What makes an antibody a better predicted binder of the PapG chaperone-binding domain?

The target is the PapG chaperone-binding domain-containing protein from Escherichia coli, possibly one domain of it.

Target sequence: QATATSFLLYRRDIINEAKCSFDKPSYDIDHKNVSINDALANIAMAETNVKLTCTAPTDVKIKLSTPKTPNYNNSHFSVNLGNGWDSVISLDGYSYDEANLQNKYVTQSGRTIKIGSKLYGDVSKVKPGGINGSLVMTFDFQ

Starting design, an antibody Fv with each chain numbered sequentially: VH: EVQLVQSGAEVKKPGESLKISCKGSGYTSTNSNMHWVRQAPGQRLEWMGSINMFNGVGAYNQKFKDRFVFSLDTSVSTAYLQISSLKAEDTAVYYCARDEFFWIAYWGQGTTVTVSS VL: DIQMTQSPSSVSASVGDRVTITCSASQGKFSAVNWYQQKPGKAPKLLIYHANTLASGVPSRFSGSGSGTDFTLTISSLQPEDFATYYCQYDGSYPPTFGGGTKLEIK

Folding the sequences together gives this model.
């Protein structure tokens, strides 16, 4: 359980509340090979879809965290990727920091949540080379 | 509140140049992009490209790489679209639009460009 | 480039009607289609982003759905101010592309 790298389900109680689960223990967002110019122009993006399914219709609040302080204070939740790059994270195409976008209504049919990543960097600080980072997605019942 | 105010309408002849300005206000951050979108009369909207408002690096739709140049002056929060060697088919309304990083959220009022002899 | 095929090209409807407009993308991705409303002589206004999320301040009579290649915009009870042209936009890759538009006219 402590070895799960991307997504953890935490329930605050074990009573007859709706139960929810992600469809995979982890997900990858792969930018593949990206030109530095595309990344600096904010057009280097990648995404993955996460499916959350609940045993009954319920509202959840999505929470994101990441272990490393981002390289930039860009006012959006970001993941430090090394080499002077950050990944700016979106949920369903929206900045994670938008309060209303963290709340999701989920049913037995499930809810697909798109996790997007756009590369962000300052031309004076970025370096070529591999980039890698991680984030953890969890949810709280509302 | 976020506002984008574009320069006024232009009437030009083929072969001339023009430069449209788009001045923004009300932003709390520079980590967004200014997009340029064209709409010819009776036609659909066309994305021309965008410019990173922080570092000035542009990305162009291949369709618009030759005669169209994006630039910015961050000291006055203004982006520019320059069109050279104007052609009659450049007759259109040109919009600037600013994203919330991931989607276009705010639009300028448009600049009508008429290119005729 | 992803091509967006929007239909119908026009709709004639009355106040109170339910209207549905569709867009099909030439290739499928798990990605958003955004919807914009444009009135004559005005800039587009964002209604829906990421297929189904209402933009701030947009009335709840507007809704969006779809995934993969097929997307819809629905107006559940048409109001006088809704007569406009509607555009879908694919933004799951660059360049983002717009549909051909649907003109919604009063019957």
């Amino acid at each position: 359980q402590a070895t799960a790298t991307s997504f953890l389900l935490y329930r605050r109680d074990i009573i007859n509340e709706a139960k929810c689960s992600f469809d995979k223990p982890s997900y990858d967002i792969d930018h593949k090979n990206v030109s530095i110019n595309d990344a600096l122009a904010n057009i280097a993006m990648a995404e993955t879809n996460v499916k959350l399914t609940c045993t009954a219709p319920t509202d959840v609040k999505i929470k994101l965290s990441t272990p490393k302080t981002p390289n930039y204070n860009n006012s959006h939740f970001s993941v430090n990727l090394g080499n002077g790059w950050d990944s700016v994270i979106s949920l369903d195409g929206y900045s994670y920091d938008e309060a209303n976008l963290q709340n999701k209504y989920v049913t037995q049919s499930g809810r697909t949540i798109k996790i997007g990543s756009k590369l962000y960097g300052d031309v004076s600080k970025v370096k070529p080379g591999g980039i890698n980072g991680s984030l953890v997605m969890t949810f709280d019942f509302q | 509140e976020v506002q984008l105010v574009q320069s006024g309408a232009e009437v030009k002849k083929p072969g001339e140049s023009l430069k449209i300005s788009c001045k923004g206000s009300g932003y709390t951050s520079t980590n967004s992009n200014m997009h340029w979108v064209r709409q010819a009369p009776g036609q659909r909207l066309e994305w021309m490209g965008s410019i990173n408002m922080f570092n000035g690096v542009g990305a162009y739709n291949q369709k618009f790489k030759d005669r169209f140049v994006f630039s910015l002056d961050t000291s006055v929060s203004t982006a520019y679209l320059q069109i050279s060697s104007l052609k009659a088919e450049d007759t259109a309304v040109y919009y600037c639009a600013r994203d919330e990083f991931f989607w276009i959220a705010y639009w300028g009022q448009g600049t009508t460009v008429t290119v005729s002899s | 480039d992803i091509q967006m095929t929007q239909s119908p090209s026009s709709v004639s409807a009355s106040v109170g009607d339910r209207v549905t407009i569709t867009c099909s993308a030439s290739q499928g991705k798990f990605s958003a289609v955004n919807w914009y409303q444009q009135k004559p002589g005005k800039a587009p206004k964002l209604l829906i982003y990421h297929a189904n999320t209402l933009a701030s301040g947009v009335p709840s009579r507007f809704s969006g759905s779809g995934s993969g290649t097929d997307f819809t915009l629905t107006i559940s009870s048409l109001q006088p101010e809704d007569f406009a042209t509607y555009y879908c936009q694919y933004d799951g890759s660059y360049p983002p592309t717009f549909g051909g538009g649907t003109k919604l006219e009063i019957k």

Every structure and every verdict on binding here is computed; nothing has been measured.

1. What happens if the starting design, which is the first working design, takes the mutation F30Y in light-chain CDR-L1? F30 only grazes the target's E47 and K114, and tyrosine adds a hydroxyl to the same ring. The mutant is expected to be a much weaker binder, so F30 stays. The model cannot place Y30 with confidence, so there are no new contacts to read. The added polarity may be unwelcome here, but the slight contacts of F30 do not explain so large a drop.

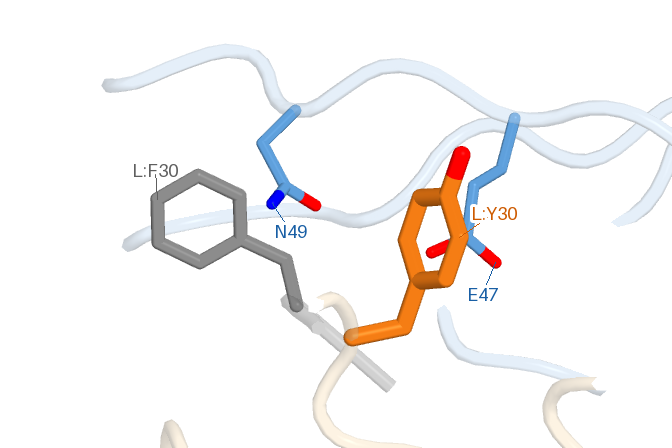
Light-chain F30Y, with the old side chain in gray, the new one in orange and the target's E47 and N49 in blue, modelled on the earlier pose. These views use one predicted model apiece and draw its polar contacts as dashes; some don't hold up in repeat predictions, and the text doesn't count them.

2. Can an arginine replace the tyrosine at light-chain position 94? This mutation, Y94R, is in CDR-L3, where Y94 rests against the target's I43 and M45 and hydrogen-bonds to its K118. The mutant is strongly disfavored by the calculation, and Y94 is kept. R94 has no reliably modelled position. A likely reason is charge: arginine brings a positive group to a spot beside K118, which is also positive.

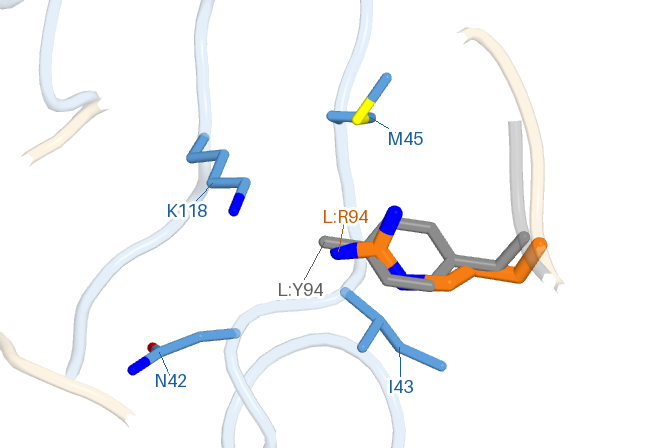
Light-chain Y94R near the target's I43, M45 and K118, modelled on the earlier pose.

3. What do N55L and F101D, both in the heavy chain, do together? N55, in CDR-H2, hydrogen-bonds through its side chain to the backbone of the target's L40. F101, in CDR-H3, lies against N42, V88, K118 and Y120, and its own backbone hydrogen-bonds to K118. By the model, the double mutant is far less likely to bind, and the working design is unchanged. Neither new residue is confidently placed. Aspartate is small and charged, so it probably cannot replace the broad contact of phenylalanine, but the two effects are not separated.

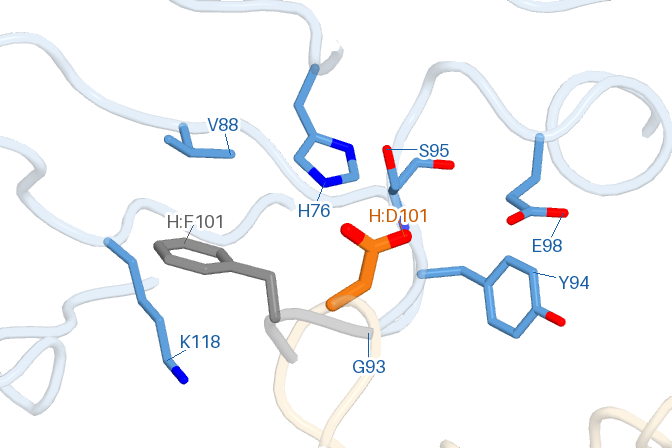
Heavy-chain F101D near the target's V88, K118 and H76, modelled on the earlier pose.

4. Would a smaller apolar residue serve at heavy-chain position 101? Here F101L is paired with S31D in light-chain CDR-L1, where S31 just reaches the target's K114. F101 still has the contacts described above. The mutant is expected to be a weaker binder, and neither mutation is kept. L101 retains the backbone hydrogen bond to K118 but otherwise lies only against H76, while D31 has no lasting contact. Elsewhere, heavy-chain N31 gains a hydrogen bond to Y120, the backbone of light-chain K29 gains one to K114, and light-chain F30 now meets M45. Leucine, lacking an aromatic ring, probably covers too little surface, though S31D may contribute.

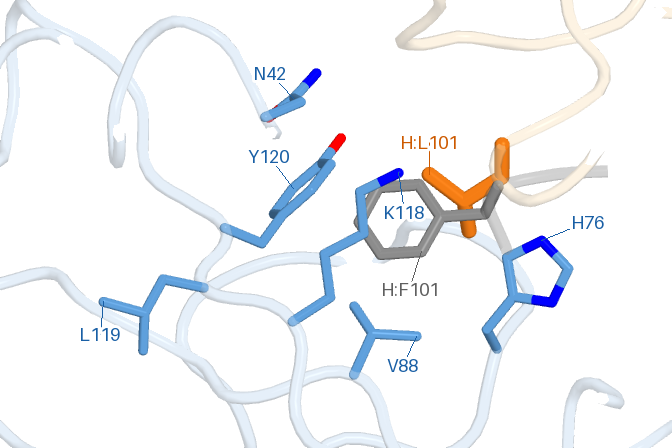
Heavy-chain F101L near the target's H76, V88, K118 and Y120.

5. How does the design respond to V57S in heavy-chain CDR-H2 combined with S31Y in light-chain CDR-L1? V57 sits against the target's L40 and A41, and S31 just reaches K114. The calculation disfavors this mutant by a wide margin, so V57 and S31 remain. Neither replacement has a dependable position in the model. Serine is smaller and more polar than valine, a plausible handicap beside L40 and A41, but the share due to S31Y is unknown.

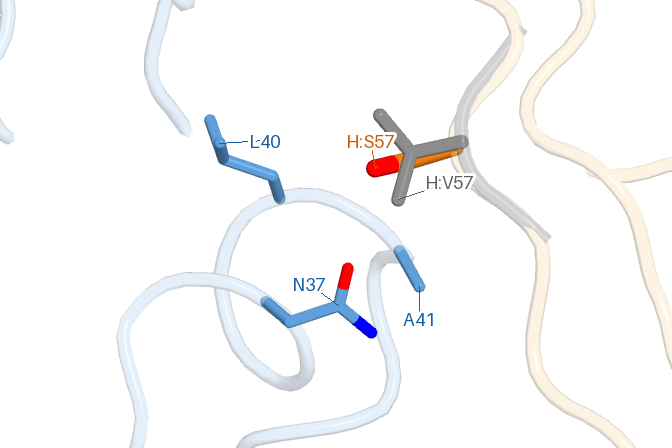
Heavy-chain V57S near the target's N37, L40 and A41, modelled on the earlier pose.

6. Does T53N in light-chain CDR-L2 matter, given that T53 makes no lasting contact with the target? It is the only mutation in this mutant. The mutant is favored by the calculation, and N53 enters the working design. N53 now lies against the target's Y94 and hydrogen-bonds to it, which may be the advantage, since asparagine's amide offers more polar groups than threonine's hydroxyl. Other contacts move too. Light-chain F30 settles on K114, and the H50 side chain exchanges its hydrogen bond to the backbone of D92 for one to the backbone of G93. Heavy-chain E100 is no longer close to the like-charged E98, but W103 loses its contact with Y94.

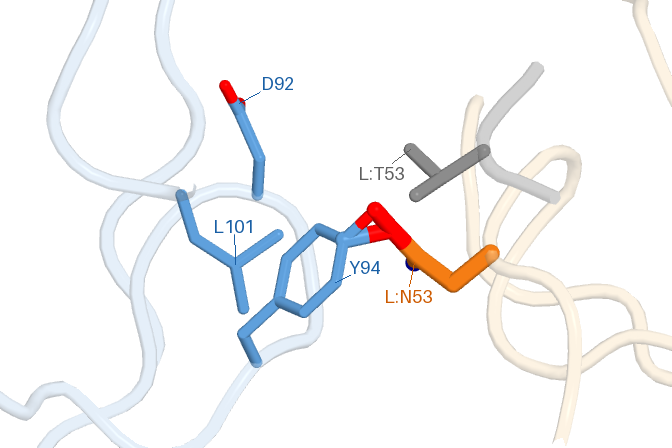
Light-chain T53N near the target's D92, Y94 and L101.

7. Is there room for a slightly larger residue at light-chain position 32? The mutation is A32V in CDR-L1, where A32 makes only marginal contact with the target's K114. By the model, this mutant is less likely to bind, and A32 stays. V32 makes an equally marginal contact, now with E47. The extra bulk may fit poorly, but the contacts alone do not account for the loss.

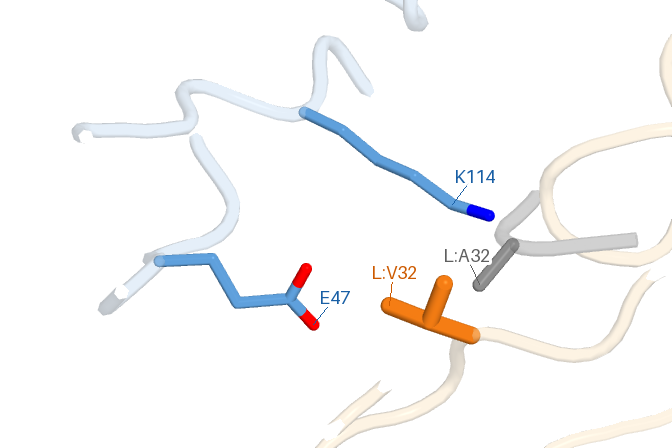
Light-chain A32V near the target's E47 and K114.

8. If heavy-chain position 101 stays aromatic but gains a hydroxyl, what follows? F101Y is tested alongside K29Y in light-chain CDR-L1. In the current working design F101 touches the target's N42, H76, V88, K118 and Y120 and keeps its backbone hydrogen bond to K118; K29 has no lasting contact. The double mutant is expected to be a far weaker binder, and both original residues stay. Y101 holds on to N42, V88, K118 and the backbone bond but loses H76 and Y120, while Y29 touches nothing steadily. The hydroxyl may be poorly accommodated, though the lost contacts look modest for so large an effect and K29Y could share in it.

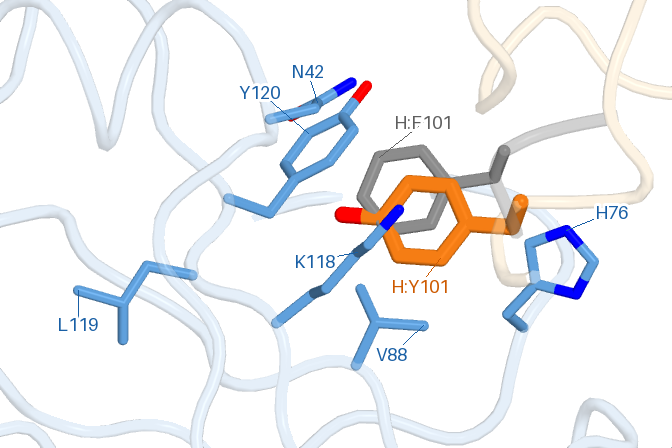
Heavy-chain F101Y near the target's N42, H76, V88, K118 and Y120.

9. What do two neighboring mutations in light-chain CDR-L3, D91Q and G92M, bring? Both D91 and G92 only skim the target's M45. The mutant is disfavored by the calculation, and the loop keeps its original residues. M92 does gain contact with M45 and E47, whereas Q91 finds no stable partner. In the heavy chain, the N33 side chain gains a hydrogen bond to the backbone of N42, and N52 rests on A41 and N42. However, F101 loses N42 and Y120, and F102 loses V88. One possibility is that the bulk of methionine disturbs the heavy-chain contacts, but the pair is not separated.

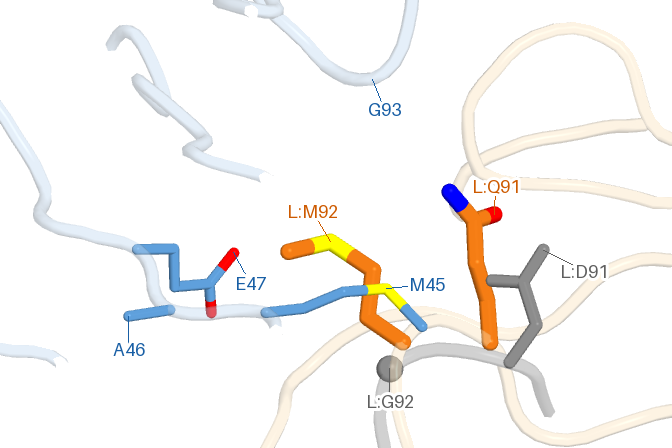
Light-chain D91Q and G92M near the target's M45, E47 and G93.

10. Can heavy-chain T30, in CDR-H1, become isoleucine? T30I is the only mutation here, and T30 has no more than a light touch on the target's Y120. By the model, this mutant is much less likely to bind, so T30 is retained. I30 cannot be placed confidently. Isoleucine loses threonine's hydroxyl and adds apolar bulk, but the contacts do not show why that should cost so much.

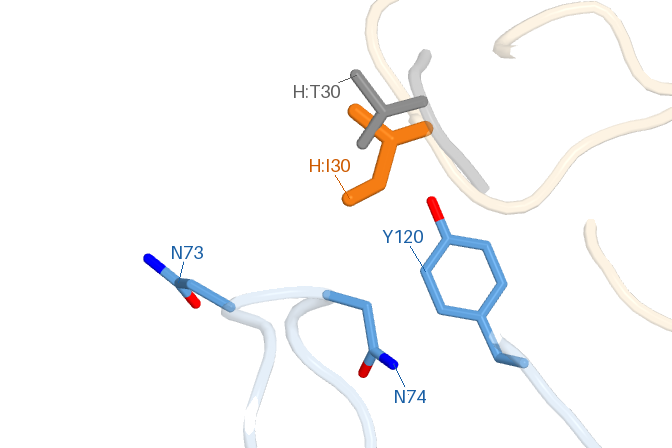
Heavy-chain T30I near the target's N73, N74 and Y120.

11. How does Y94R fare in the updated working design, now joined by F30N, also in the light chain? F30 lies against the target's K114, and Y94 still touches I43 and M45 and hydrogen-bonds to K118. The mutant is expected to be a far weaker binder, and neither mutation is adopted. Neither new side chain has a trustworthy position. Arginine's positive charge near K118 again offers a likely reason; F30N may add to the harm, but its own effect cannot be told.

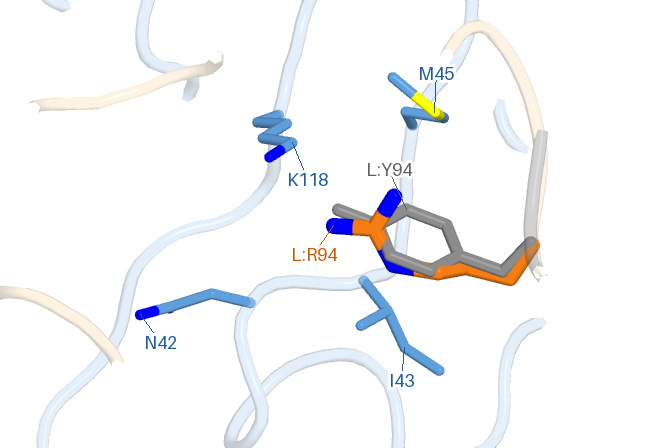
Light-chain Y94R near the target's I43, M45 and K118, modelled on the earlier pose.

12. What changes when the heavy chain takes S32Y in CDR-H1 and E100N in CDR-H3? S32 has no lasting contact with the target, and E100 brushes H76. The double mutant is more likely to bind, by the model, and both mutations join the working design. Y32 lies against H76, and N100 comes within slight reach of Y94 and S95. The backbone of N31 gains a hydrogen bond to H76, and W103 meets G93 and Y94. In exchange, the backbone of heavy-chain G58 loses a hydrogen bond to N37, light-chain F30 leaves K114, and light-chain H50 gives up its bond to the backbone of G93. Tyrosine's larger aromatic surface may help, but the credit cannot be divided between the two mutations.

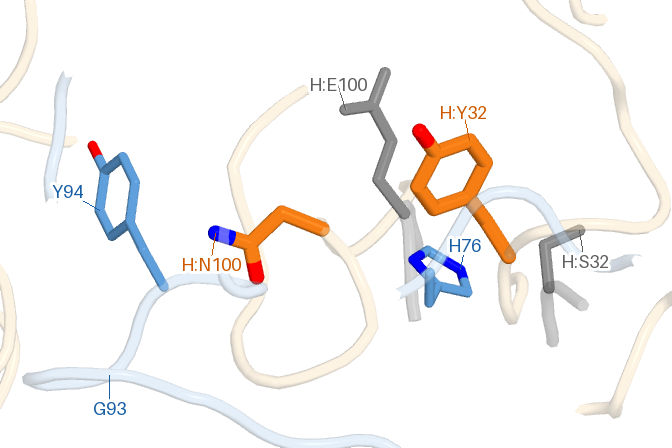
Heavy-chain S32Y and E100N near the target's H76, G93 and Y94.

13. Could a polar, uncharged chain work at heavy-chain position 101? F101Q comes with S93V in light-chain CDR-L3. F101 contacts the target's N42, H76, V88, K118 and Y120, with its backbone bonded to K118, while S93 hardly meets M45. The calculation strongly disfavors the mutant, and the working design stands. Q101 keeps H76, V88 and the backbone bond but loses N42, K118 and Y120; V93 hardly meets M45 either. Heavy-chain N31 and N52 also lose hydrogen bonds, to H76 and N42 respectively. Glutamine has no aromatic ring to fill the space, a probable reason, although S93V is not ruled out.

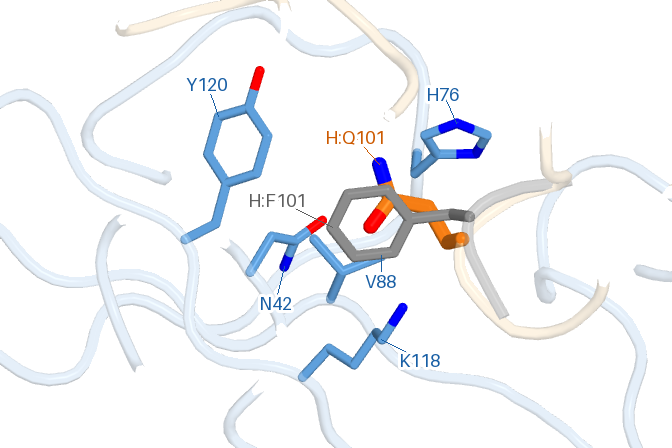
Heavy-chain F101Q near the target's N42, H76, V88, K118 and Y120.

14. Is threonine acceptable at heavy-chain positions 33 and 100? The mutations are N33T in CDR-H1 and N100T in CDR-H3. N33 hydrogen-bonds to the target's N42 and lies against it; N100 has slight contact with Y94 and S95. This mutant is expected to be a weaker binder, and both asparagines stay. T33 keeps the hydrogen bond but not the wider contact, and T100 only grazes H76. Heavy-chain N31 gains a side-chain bond to the backbone of N74, and N52 now rests on N42. Threonine's different shape may suit N42 less well, but the two mutations are not tested apart.

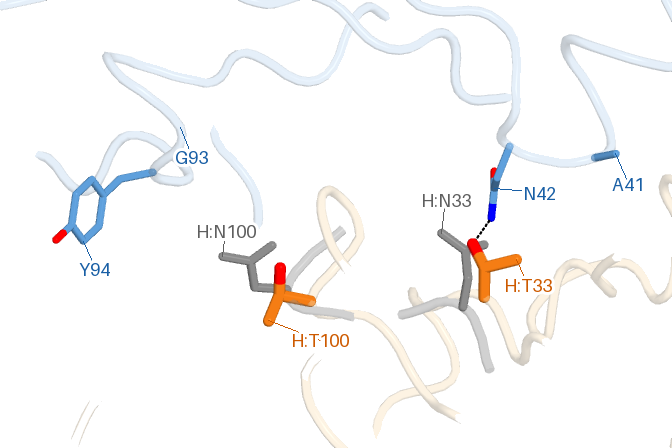
Heavy-chain N33T and N100T near the target's A41, N42, G93 and Y94.

15. What if both tyrosines, heavy-chain Y32 and light-chain Y94, give way to aliphatic residues? The mutations are Y32I and Y94L. Y32 lies against the target's H76; Y94 touches I43 and M45 and hydrogen-bonds to K118. The mutant is far less likely to bind, by the model, and both tyrosines stay. I32 has no lasting contact, and L94 keeps only I43. The whole binder also sits differently: heavy-chain N31 trades its bond to S75 for others to Y120 and the backbone of N74, and N52 loses its bond to the backbone of L40. Leucine cannot make the side-chain hydrogen bond to K118, a likely part of the loss, but Y32I may matter as well.

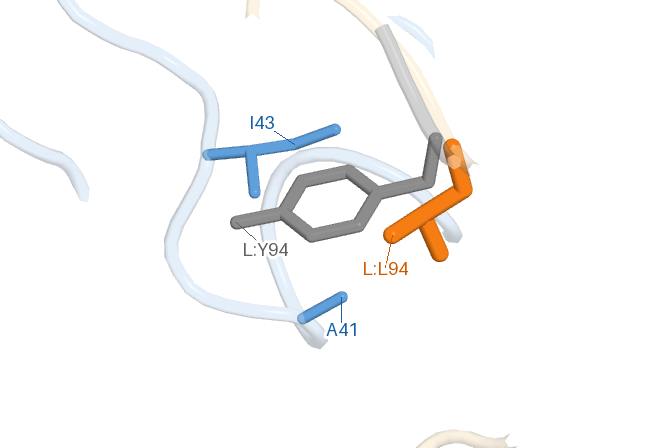
Light-chain Y94L near the target's A41 and I43, with the old binder laid onto the new pose.

Which design is the overall best? It is the one carrying light-chain T53N and heavy-chain S32Y and E100N, expected to be a far stronger binder than the start, with moderate confidence in its modelled interface.

Final design: VH: EVQLVQSGAEVKKPGESLKISCKGSGYTSTNYNMHWVRQAPGQRLEWMGSINMFNGVGAYNQKFKDRFVFSLDTSVSTAYLQISSLKAEDTAVYYCARDNFFWIAYWGQGTTVTVSS VL: DIQMTQSPSSVSASVGDRVTITCSASQGKFSAVNWYQQKPGKAPKLLIYHANNLASGVPSRFSGSGSGTDFTLTISSLQPEDFATYYCQYDGSYPPTFGGGTKLEIK

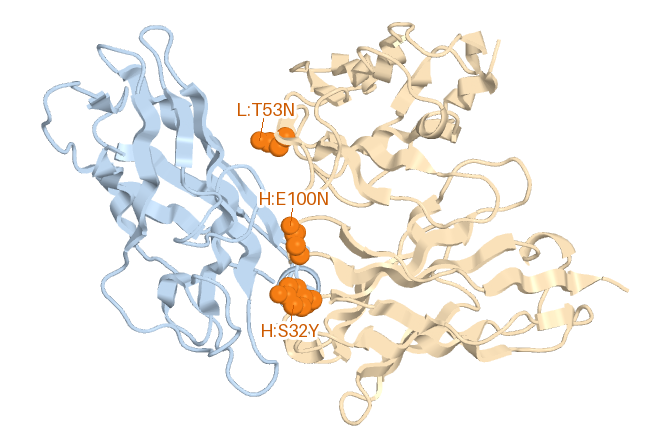
The whole final complex, with the target in pale blue, the binder in pale orange and the side chains that differ from the start as orange spheres.

What, then, does this target want from a binder? The predictions favor phenylalanine at heavy-chain 101, against N42, H76, V88, K118 and Y120. Leucine, tyrosine, glutamine and aspartate all fare worse there, though always alongside another mutation. They also favor tyrosine at light-chain 94, which combines contact with I43 and M45 and a hydrogen bond to K118. Arginine fails there even alone, so added positive charge is best avoided.

Around the target's L40 to N42, the predictions favor keeping heavy-chain N33 and N55 for hydrogen bonding and apolar V57 for contact with L40 and A41, although each was changed only in a pair. Tyrosine at heavy-chain 32, near H76, and uncharged asparagine at 100, away from the acidic E98, are favored together. Asparagine at light-chain 53 is favored on its own, though its contact with Y94 is not among the steady ones in the final model.

Some positions with slight contacts still look sensitive: F30Y and A32V in the light chain and T30I in the heavy chain each lower the prediction alone. The predictions therefore favor leaving them as they are, even where the contacts give no clear reason.